The target was UPF0147 protein TV0625 from Thermoplasma volcanium.

Target sequence: MVMAMDQNLFNEVMYLLDELSQDTTVPKNVRKVAQDSKTKLSQENESLDLRCATVLSMLDEMANDPNVPSHGRTDLYTIISKLEALAKS

Starting nanobody sequence: QVQLQESGGGLVQAGGSLRLSCAASGFTSSPRSTGWYRQAPGKEREFVAAINREGYTSYADSVKGRFTISRDNAKNTVYLQMNSLKPEDTAVYYCAAKALEGGEMRLYWGQGTQVTVSS

Structure prediction before any mutation:
Amino acid sequence: MVMAMDQNLFNEVMYLLDELSQDTTVPKNVRKVAQDSKTKLSQENESLDLRCATVLSMLDEMANDPNVPSHGRTDLYTIISKLEALAKS
Amino acid sequence: QVQLQESGGGLVQAGGSLRLSCAASGFTSSPRSTGWYRQAPGKEREFVAAINREGYTSYADSVKGRFTISRDNAKNTVYLQMNSLKPEDTAVYYCAAKALEGGEMRLYWGQGTQVTVSS
């Protein structure tokens, strides 16, 4: 059997992205990136490695934007950390 | 008016199980997420588990593998199945929901239900 991805970690990443996508205390571009990340991770026609790499790049770019408030940046780094763990699972 | 009503708490011996229920009423639309927090005496309230509208879940590390969150949309109720309970799980458990009400995302809390795990 192909090694299964960590479904609990995937669920948590998706949960956190959904929370961020609806968080009106962060700018609209942060919410948009969170939604786009959910969509990309849901594209089962691509390998998990590719989906994770793409989303990590998107989130890292957003986390370096100086206009992101500090709590939003913390949320982004939390998601990035969990997504890195998911990619290694 | 919006209400969250917890039930299912009580006294249980270590290794035992409890199922908490959180019944939601009065929301104009289903909550975006519903979950559980707990607070032991002298400690800060801590996250336990949550489930969102899409069914994705998140758990605190201390409860993974022992607790399962689920939802019954027909009853507007979220459940927390707690297995392999330990004395350190003793706390007041609060249901919390995030919902868009009056155009604002708001966090609502229940009154709490006591869970006591004896050794």
């Amino acid at each position: 059997m192909v090694m299964a991805m960590d479904q609990n970690l995937f669920n948590e990443v998706m949960y956190l992205l959904d929370e961020l996508s609806q968080d009106t205390t962060v700018p609209k571009n942060v919410r948009k990136v969170a939604q786009d990340s959910k969509t990309k991770l849901s594209q089962e026609n691509e390998s998990l490695d590719l989906r994770c790499a793409t989303v990590l790049s998107m989130l890292d770019e957003m986390a370096n934007d100086p206009n992101v408030p500090s709590h939003g940046r913390t949320d982004l780094y939390t998601i990035i950390s969990k997504l890195e763990a998911l990619a290694k699972s | 008016q919006v209400q969250l009503q917890e039930s299912g708490g009580g006294l249980v011996q270590a290794g035992g199980s409890l199922r908490l229920s959180c019944a939601a009423s009065g929301f104009t639309s289903s909550p975006r997420s519903t979950g559980w927090y707990r607070q032991a005496p002298g400690k800060e309230r801590e996250f336990v588990a949550a489930i969102n509208r899409e069914g994705y879940t998140s758990y605190a590390d201390s409860v993974k593998g022992r607790f399962t969150i689920s939802r019954d949309n027909a009853k507007n109720t979220v459940y927390l199945q707690m297995n392999s309970l330990k004395p350190e799980d003793t706390a007041v458990y609060y249901c919390a929901a995030k919902a868009l009400e009056g155009g604002e995302m708001r966090l609502y809390w229940g009154q709490g239900t006591q869970v006591t795990v004896s050794s």

All complexes described here were modelled, and all binding outcomes were predicted rather than measured.

The first trial made Arg32Ser in the binder's CDR1, and by the model's reckoning the variant bound more weakly than the starting design. Arginine had rested against target Gln22, which serine may have been too short to reach. The variant could not be placed reliably, however, and was dropped.

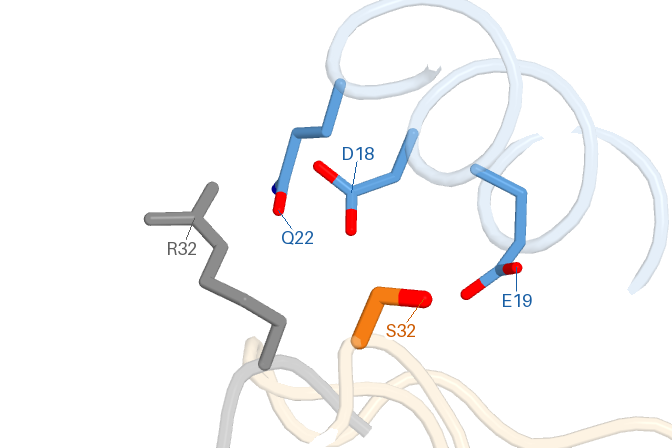
Arg32Ser is shown near target Asp18, Glu19 and Gln22, with the old side chain gray, the new one orange and target residues blue. Throughout, dashed lines are the polar contacts of just the one model drawn; the description keeps to bonds found in a majority of the models.

Applied to the starting design, Ser33Tyr in CDR1 was predicted to be highly detrimental. Serine had touched target Tyr15 and hydrogen-bonded to target Glu19. No dependable binding geometry emerged for tyrosine, whose ring may not have fitted that space, so serine stayed.

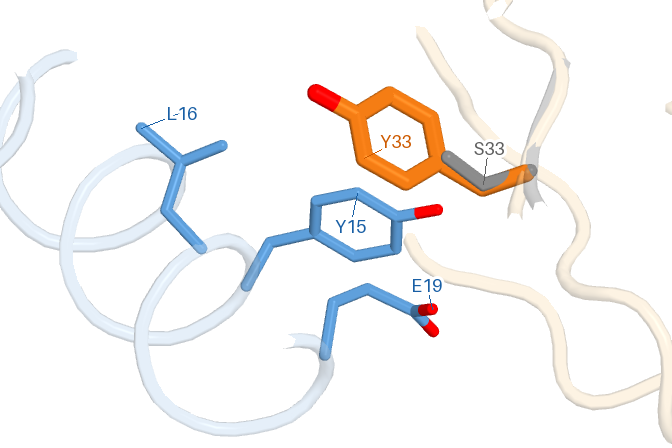
Ser33Tyr is shown near target Tyr15, Leu16 and Glu19, with the old binder laid onto the new pose.

In the calculations, Asn52Thr in CDR2 probably compromised binding, and it was set aside. Asparagine had lain against target Tyr15 and hydrogen-bonded to target Asp18. The shorter, branched threonine might not reproduce that arrangement, but its placement was too uncertain to tell.

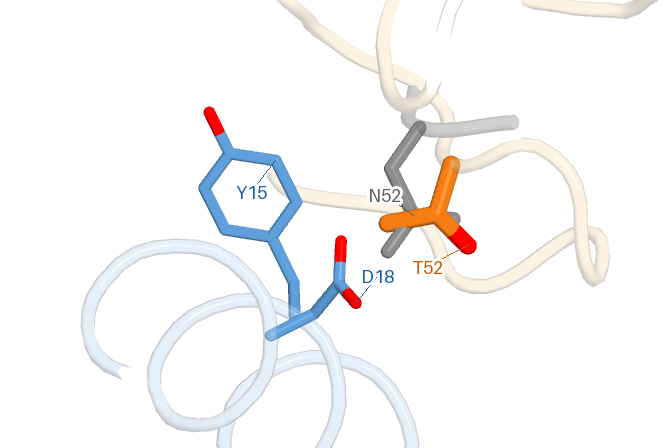
Asn52Thr is shown with target Tyr15 and Asp18.

With Ser58Ala in CDR2 and Arg106Lys in CDR3 together, predicted binding rose sharply. Alanine gave up serine's hydrogen bond to target Glu12 but still met target Tyr15, while neither residue at binder position 106 touched the target consistently. A methyl group may have suited the aromatic ring better than a hydroxyl, which is costly to strip of water, although the paired trial could not assign credit. Both substitutions were carried forward.

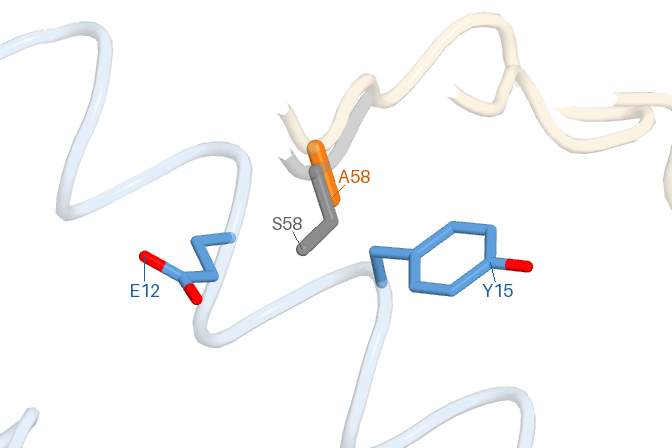
Ser58Ala is shown with target Glu12 and Tyr15.

Swapped into the new running best, Asn52Ser severely impaired modelled binding and was rejected. Serine kept both the packing against target Tyr15 and the hydrogen bond to target Asp18. Elsewhere, binder Tyr56 lost touch with target Asn11, and binder Ser33 gained a hydrogen bond to target Glu19. These small shifts did not explain so large a loss.

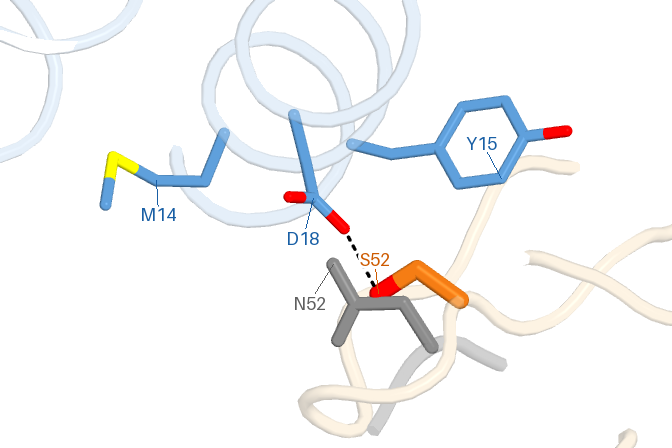
Asn52Ser is shown with target Met14, Tyr15 and Asp18.

The Ala58Ile variant was, by the model's estimate, a stronger binder than the running best, and replaced it. Whereas alanine had reached only Tyr15 on the target, isoleucine also lay against Glu12 and Leu16. Residues three or four apart share a face of a helix, and the larger hydrophobic side chain plausibly covered this patch more fully.

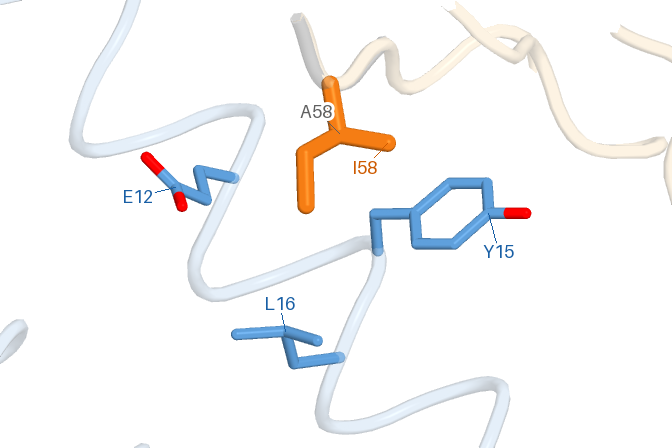
Ala58Ile is shown with target Glu12, Tyr15 and Leu16.

Retried in this improved binder, Asn52Thr was predicted to be strongly detrimental. No trustworthy complex showed what became of asparagine's contacts with target Tyr15 and Asp18. Taken with the serine result, this suggested that a short hydroxyl side chain could not stand in for the amide, and asparagine was retained.

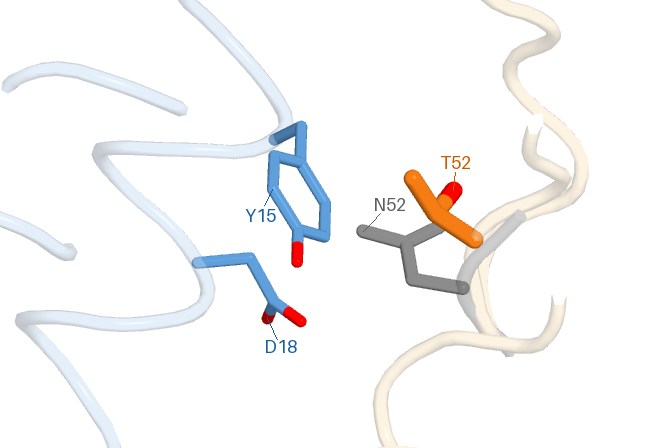
The repeated Asn52Thr is shown with target Tyr15 and Asp18.

According to the model, Glu54Ser in CDR2 appeared to compromise binding badly, and it was discarded. Glutamate had formed a salt bridge with target Lys38 despite sitting near the similarly charged target Asp18. Serine relieved that repulsion and hydrogen-bonded to Asp18, but forfeited the bridge. Among other shifts, binder Arg32, Tyr56 and Thr57 lost contacts with target Gln22, Asn11 and Glu12, respectively. The bridge may therefore have helped to hold the wider interface in place.

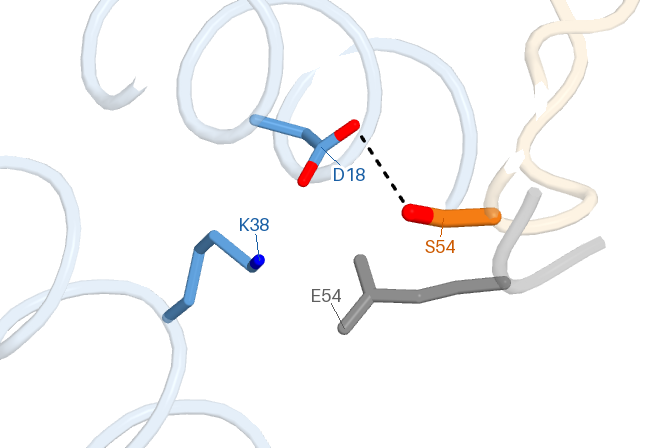
Glu54Ser is shown with target Asp18 and Lys38.

Computed binding went up with Thr57Trp in CDR2, which joined the running best. The main-chain hydrogen bond between this position and target Glu12 persisted. Tryptophan added a hydrogen bond to target Asn8, along with packing and a backbone hydrogen bond at target Asn11. This broader hold on the helix apparently outweighed the loss of binder Asn52's hydrogen bond to target Asp18.

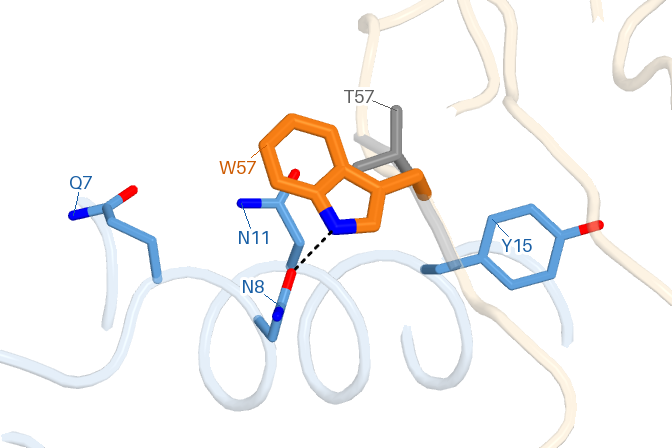
Thr57Trp is shown with target Gln7, Asn8, Asn11 and Tyr15.

Introduced into that design, Tyr59Arg in CDR2 impaired predicted binding and was not kept. Tyrosine had only grazed target Asn8 and Glu12. Arginine hydrogen-bonded to Asn8, while binder Trp57 exchanged its own bond to that residue for packing, suggesting competition for one partner. Binder Arg32 also lost a salt bridge that it made with target Asp18 in the running best.

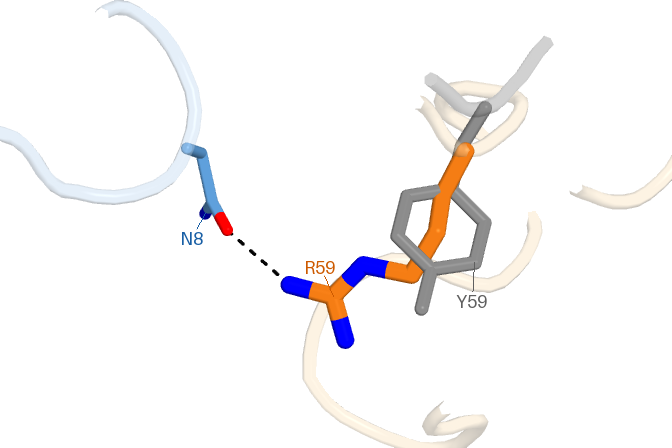
Tyr59Arg is shown with target Asn8.

The variant combining Trp57Thr and Ile58Ser was computed to bind far more weakly than the running best, which stood. Threonine merely brushed the helix, without tryptophan's hydrogen bonds, and serine kept target Tyr15 but lost the packing against target Glu12 and Leu16. New CDR3 contacts, from Lys98 to target Glu19 and from Met105 to target Gln22, evidently did not compensate.

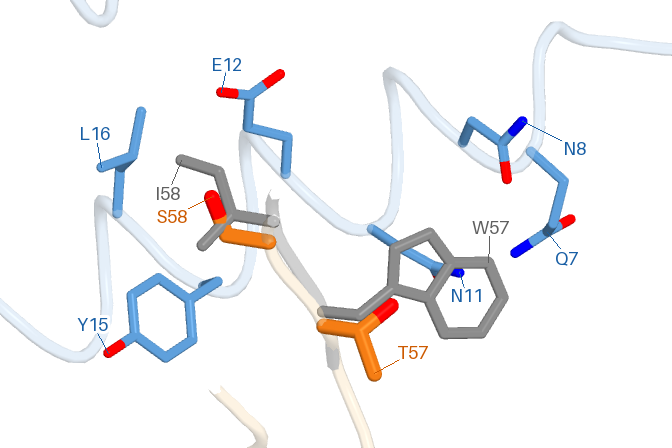
Trp57Thr and Ile58Ser are shown with target Gln7, Asn8, Asn11, Glu12, Tyr15 and Leu16.

Applied together, Arg32His and Ile58Trp were predicted to be very harmful, and neither was kept. Histidine stayed against target Gln22 but lacked the salt bridge to target Asp18. Tryptophan missed target Leu16, and the salt bridge between binder framework Lys64 and target Glu12 disappeared. The broad indole may have fitted poorly where isoleucine had sat, though this trial alone could not separate the substitutions.

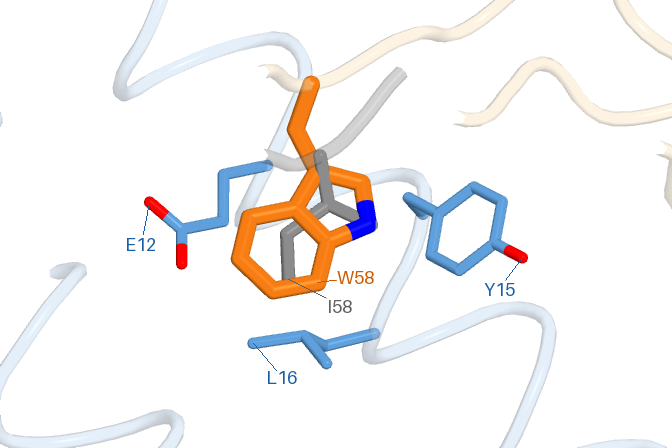
Ile58Trp is shown with target Glu12, Tyr15 and Leu16.

In the modelling, Arg32Tyr paired with Tyr56His in CDR2 appeared to weaken binding, and both were dropped. Binder Tyr32 kept target Gln22 without bridging to target Asp18. Binder His56 retained target Met14 and Tyr15 and hydrogen-bonded to Asp18, but no longer reached Asn11. Binder Ile58 also lost target Leu16, so the cost could have come from either substitution or from the surrounding shifts.

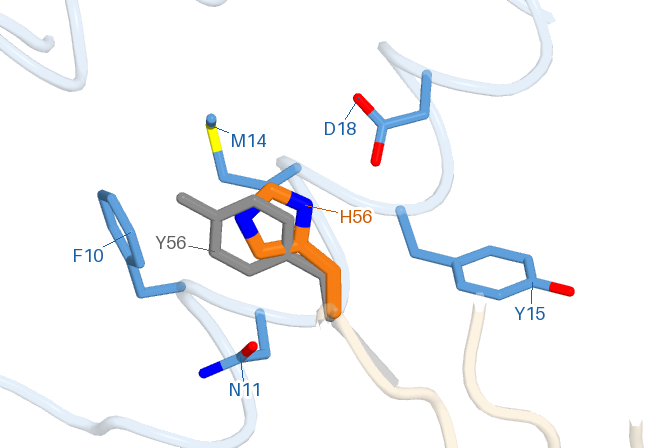
Tyr56His is shown with target Phe10, Asn11, Met14, Tyr15 and Asp18.

When Arg32Tyr was combined with Ile58Ser, expected binding fell steeply, leaving the running best unchanged. Tyrosine again touched target Gln22 without the bridge to target Asp18, serine reached only target Tyr15, and binder Lys64 lost its bridge to target Glu12. The result was consistent with a need for nonpolar packing at binder position 58, without isolating it.

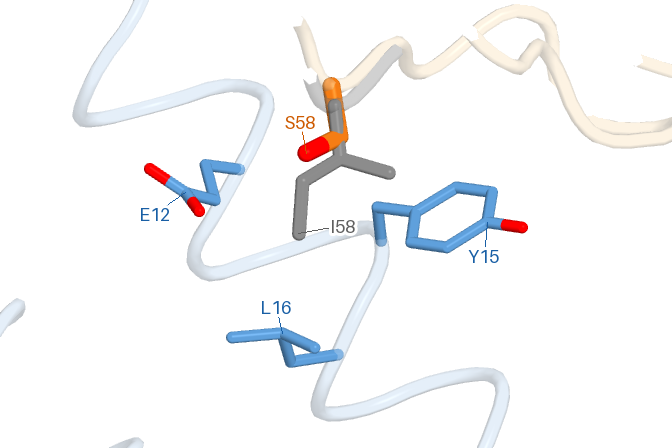
Ile58Ser is shown with target Glu12, Tyr15 and Leu16.

Placed in the running best, Trp57Tyr did not appreciably alter predicted binding. Tyrosine lay against target Asn8 and Asn11, hydrogen-bonded to the latter, and preserved the backbone bonds to target Asn11 and Glu12. Either aromatic residue, each carrying a polar group, seemed able to serve here, and tryptophan stayed.

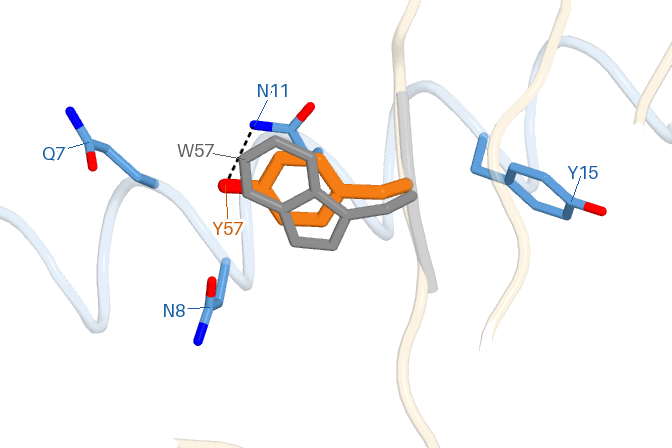
Trp57Tyr is shown with target Gln7, Asn8, Asn11 and Tyr15.

By the model's account, the Ile58Ala variant was a slightly weaker binder than the running best. Alanine held on to target Tyr15 but gave up target Glu12 and Leu16, and binder Arg32 lost its salt bridge to target Asp18. Isoleucine was retained, although its extra reach looked like only a modest advantage in this setting.

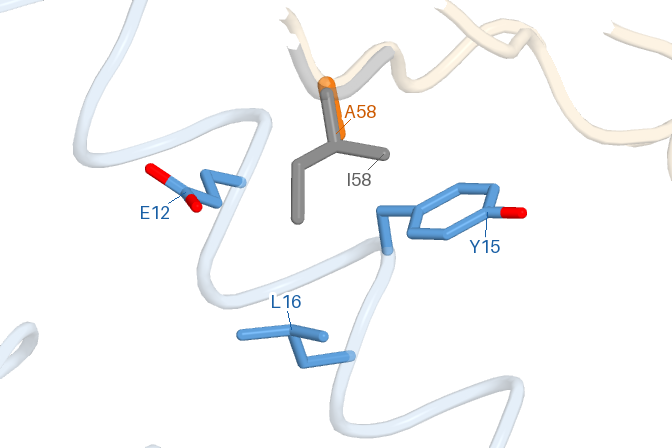
Ile58Ala is shown with target Glu12, Tyr15 and Leu16.

In the same binder, Tyr59His was predicted to be neutral and was not adopted. Like tyrosine, histidine only skimmed target Asn8 and Glu12. Unlike arginine, it left binder Trp57's hydrogen bond to Asn8 intact, which may explain why it was tolerated.

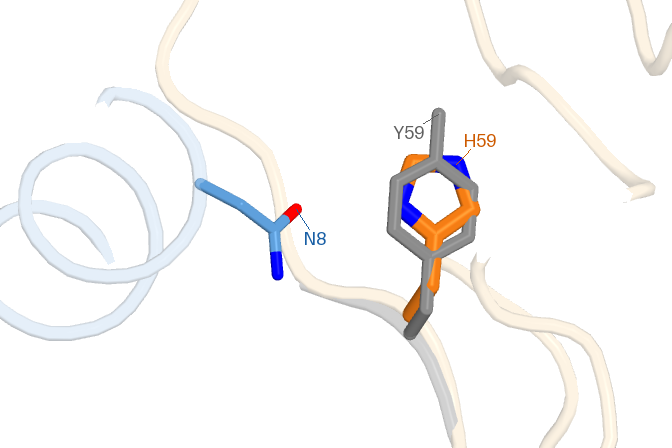
Tyr59His is shown with target Asn8 and Glu12.

As computed, Ile51Lys in CDR2 appeared to be neutral, and isoleucine remained. Both residues made only glancing contact with target Tyr15, which probably explained why adding a charge mattered so little.

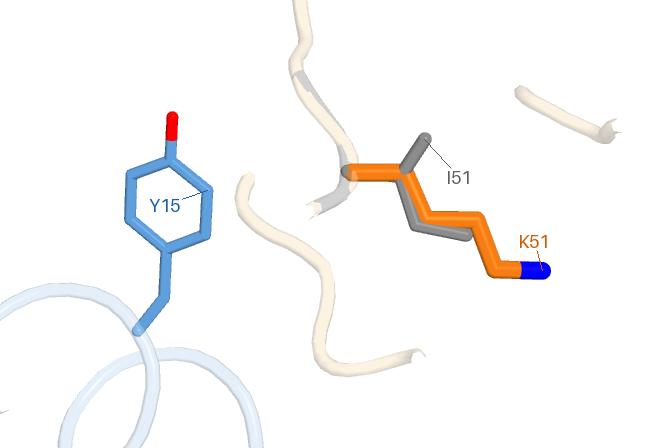
Ile51Lys is shown with target Tyr15.

With Arg32His alone, predicted binding stayed about level, and arginine was kept. Histidine still rested on target Gln22 and replaced the salt bridge to target Asp18 with a hydrogen bond. The bridge thus seemed dispensable, which pointed to Ile58Trp as the likelier cause of the loss when the two were paired.

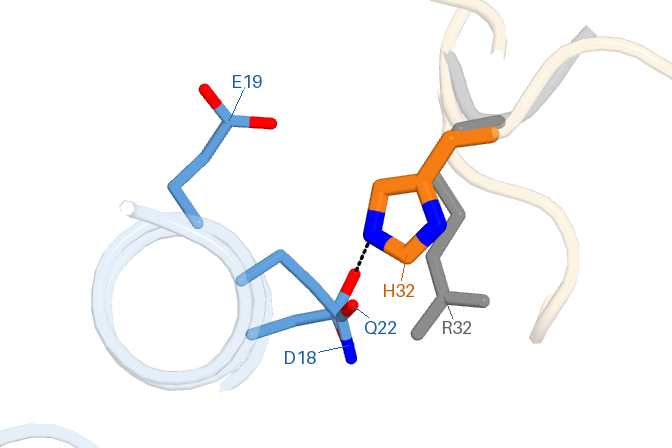
Arg32His is shown with target Asp18, Glu19 and Gln22.

The best design overall came from the ninth trial. It carried Thr57Trp, Ser58Ile and Arg106Lys relative to the start and was predicted to bind far more strongly, with a confidently modelled interface.

Final nanobody sequence: QVQLQESGGGLVQAGGSLRLSCAASGFTSSPRSTGWYRQAPGKEREFVAAINREGYWIYADSVKGRFTISRDNAKNTVYLQMNSLKPEDTAVYYCAAKALEGGEMKLYWGQGTQVTVSS

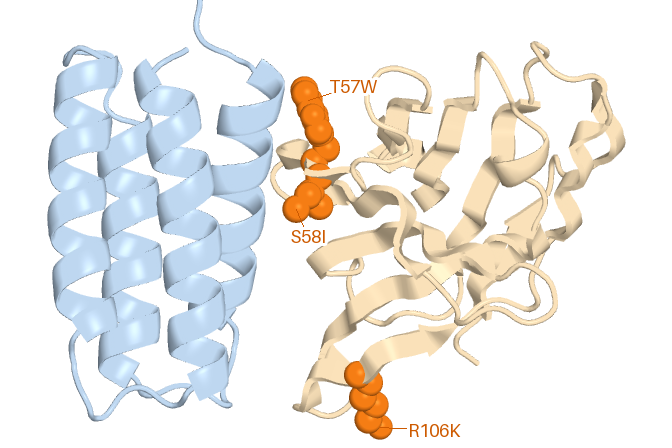
The final complex is shown with the target pale blue, the binder pale orange and the side chains that differ from the start as orange spheres.

Overall, the predictions favored a binder whose CDR2 covered the target's helical surface around Tyr15, a residue met by binder Ser33, Ala50, Asn52, Tyr56 and Ile58. Binder position 57 did best with tryptophan or tyrosine, which combined packing and hydrogen bonding around target Asn8 and Asn11. Position 58 favored an aliphatic side chain, especially isoleucine spanning target Glu12, Tyr15 and Leu16. Around this core, binder Glu54, Lys64 and Lys98 paired with target Lys38, Glu12 and Glu19, respectively, although the two binder lysines were never varied. Binder position 32 accepted arginine or histidine beside target Asp18 and Gln22.

The predictions argued against serine at binder positions 32 and 54, tyrosine at 33, serine or threonine at 52, and arginine at 59. On the less direct evidence of paired substitutions, they also disfavored serine or tryptophan at 58. A new hydrogen bond did not ensure better predicted binding when existing contacts were lost along with it.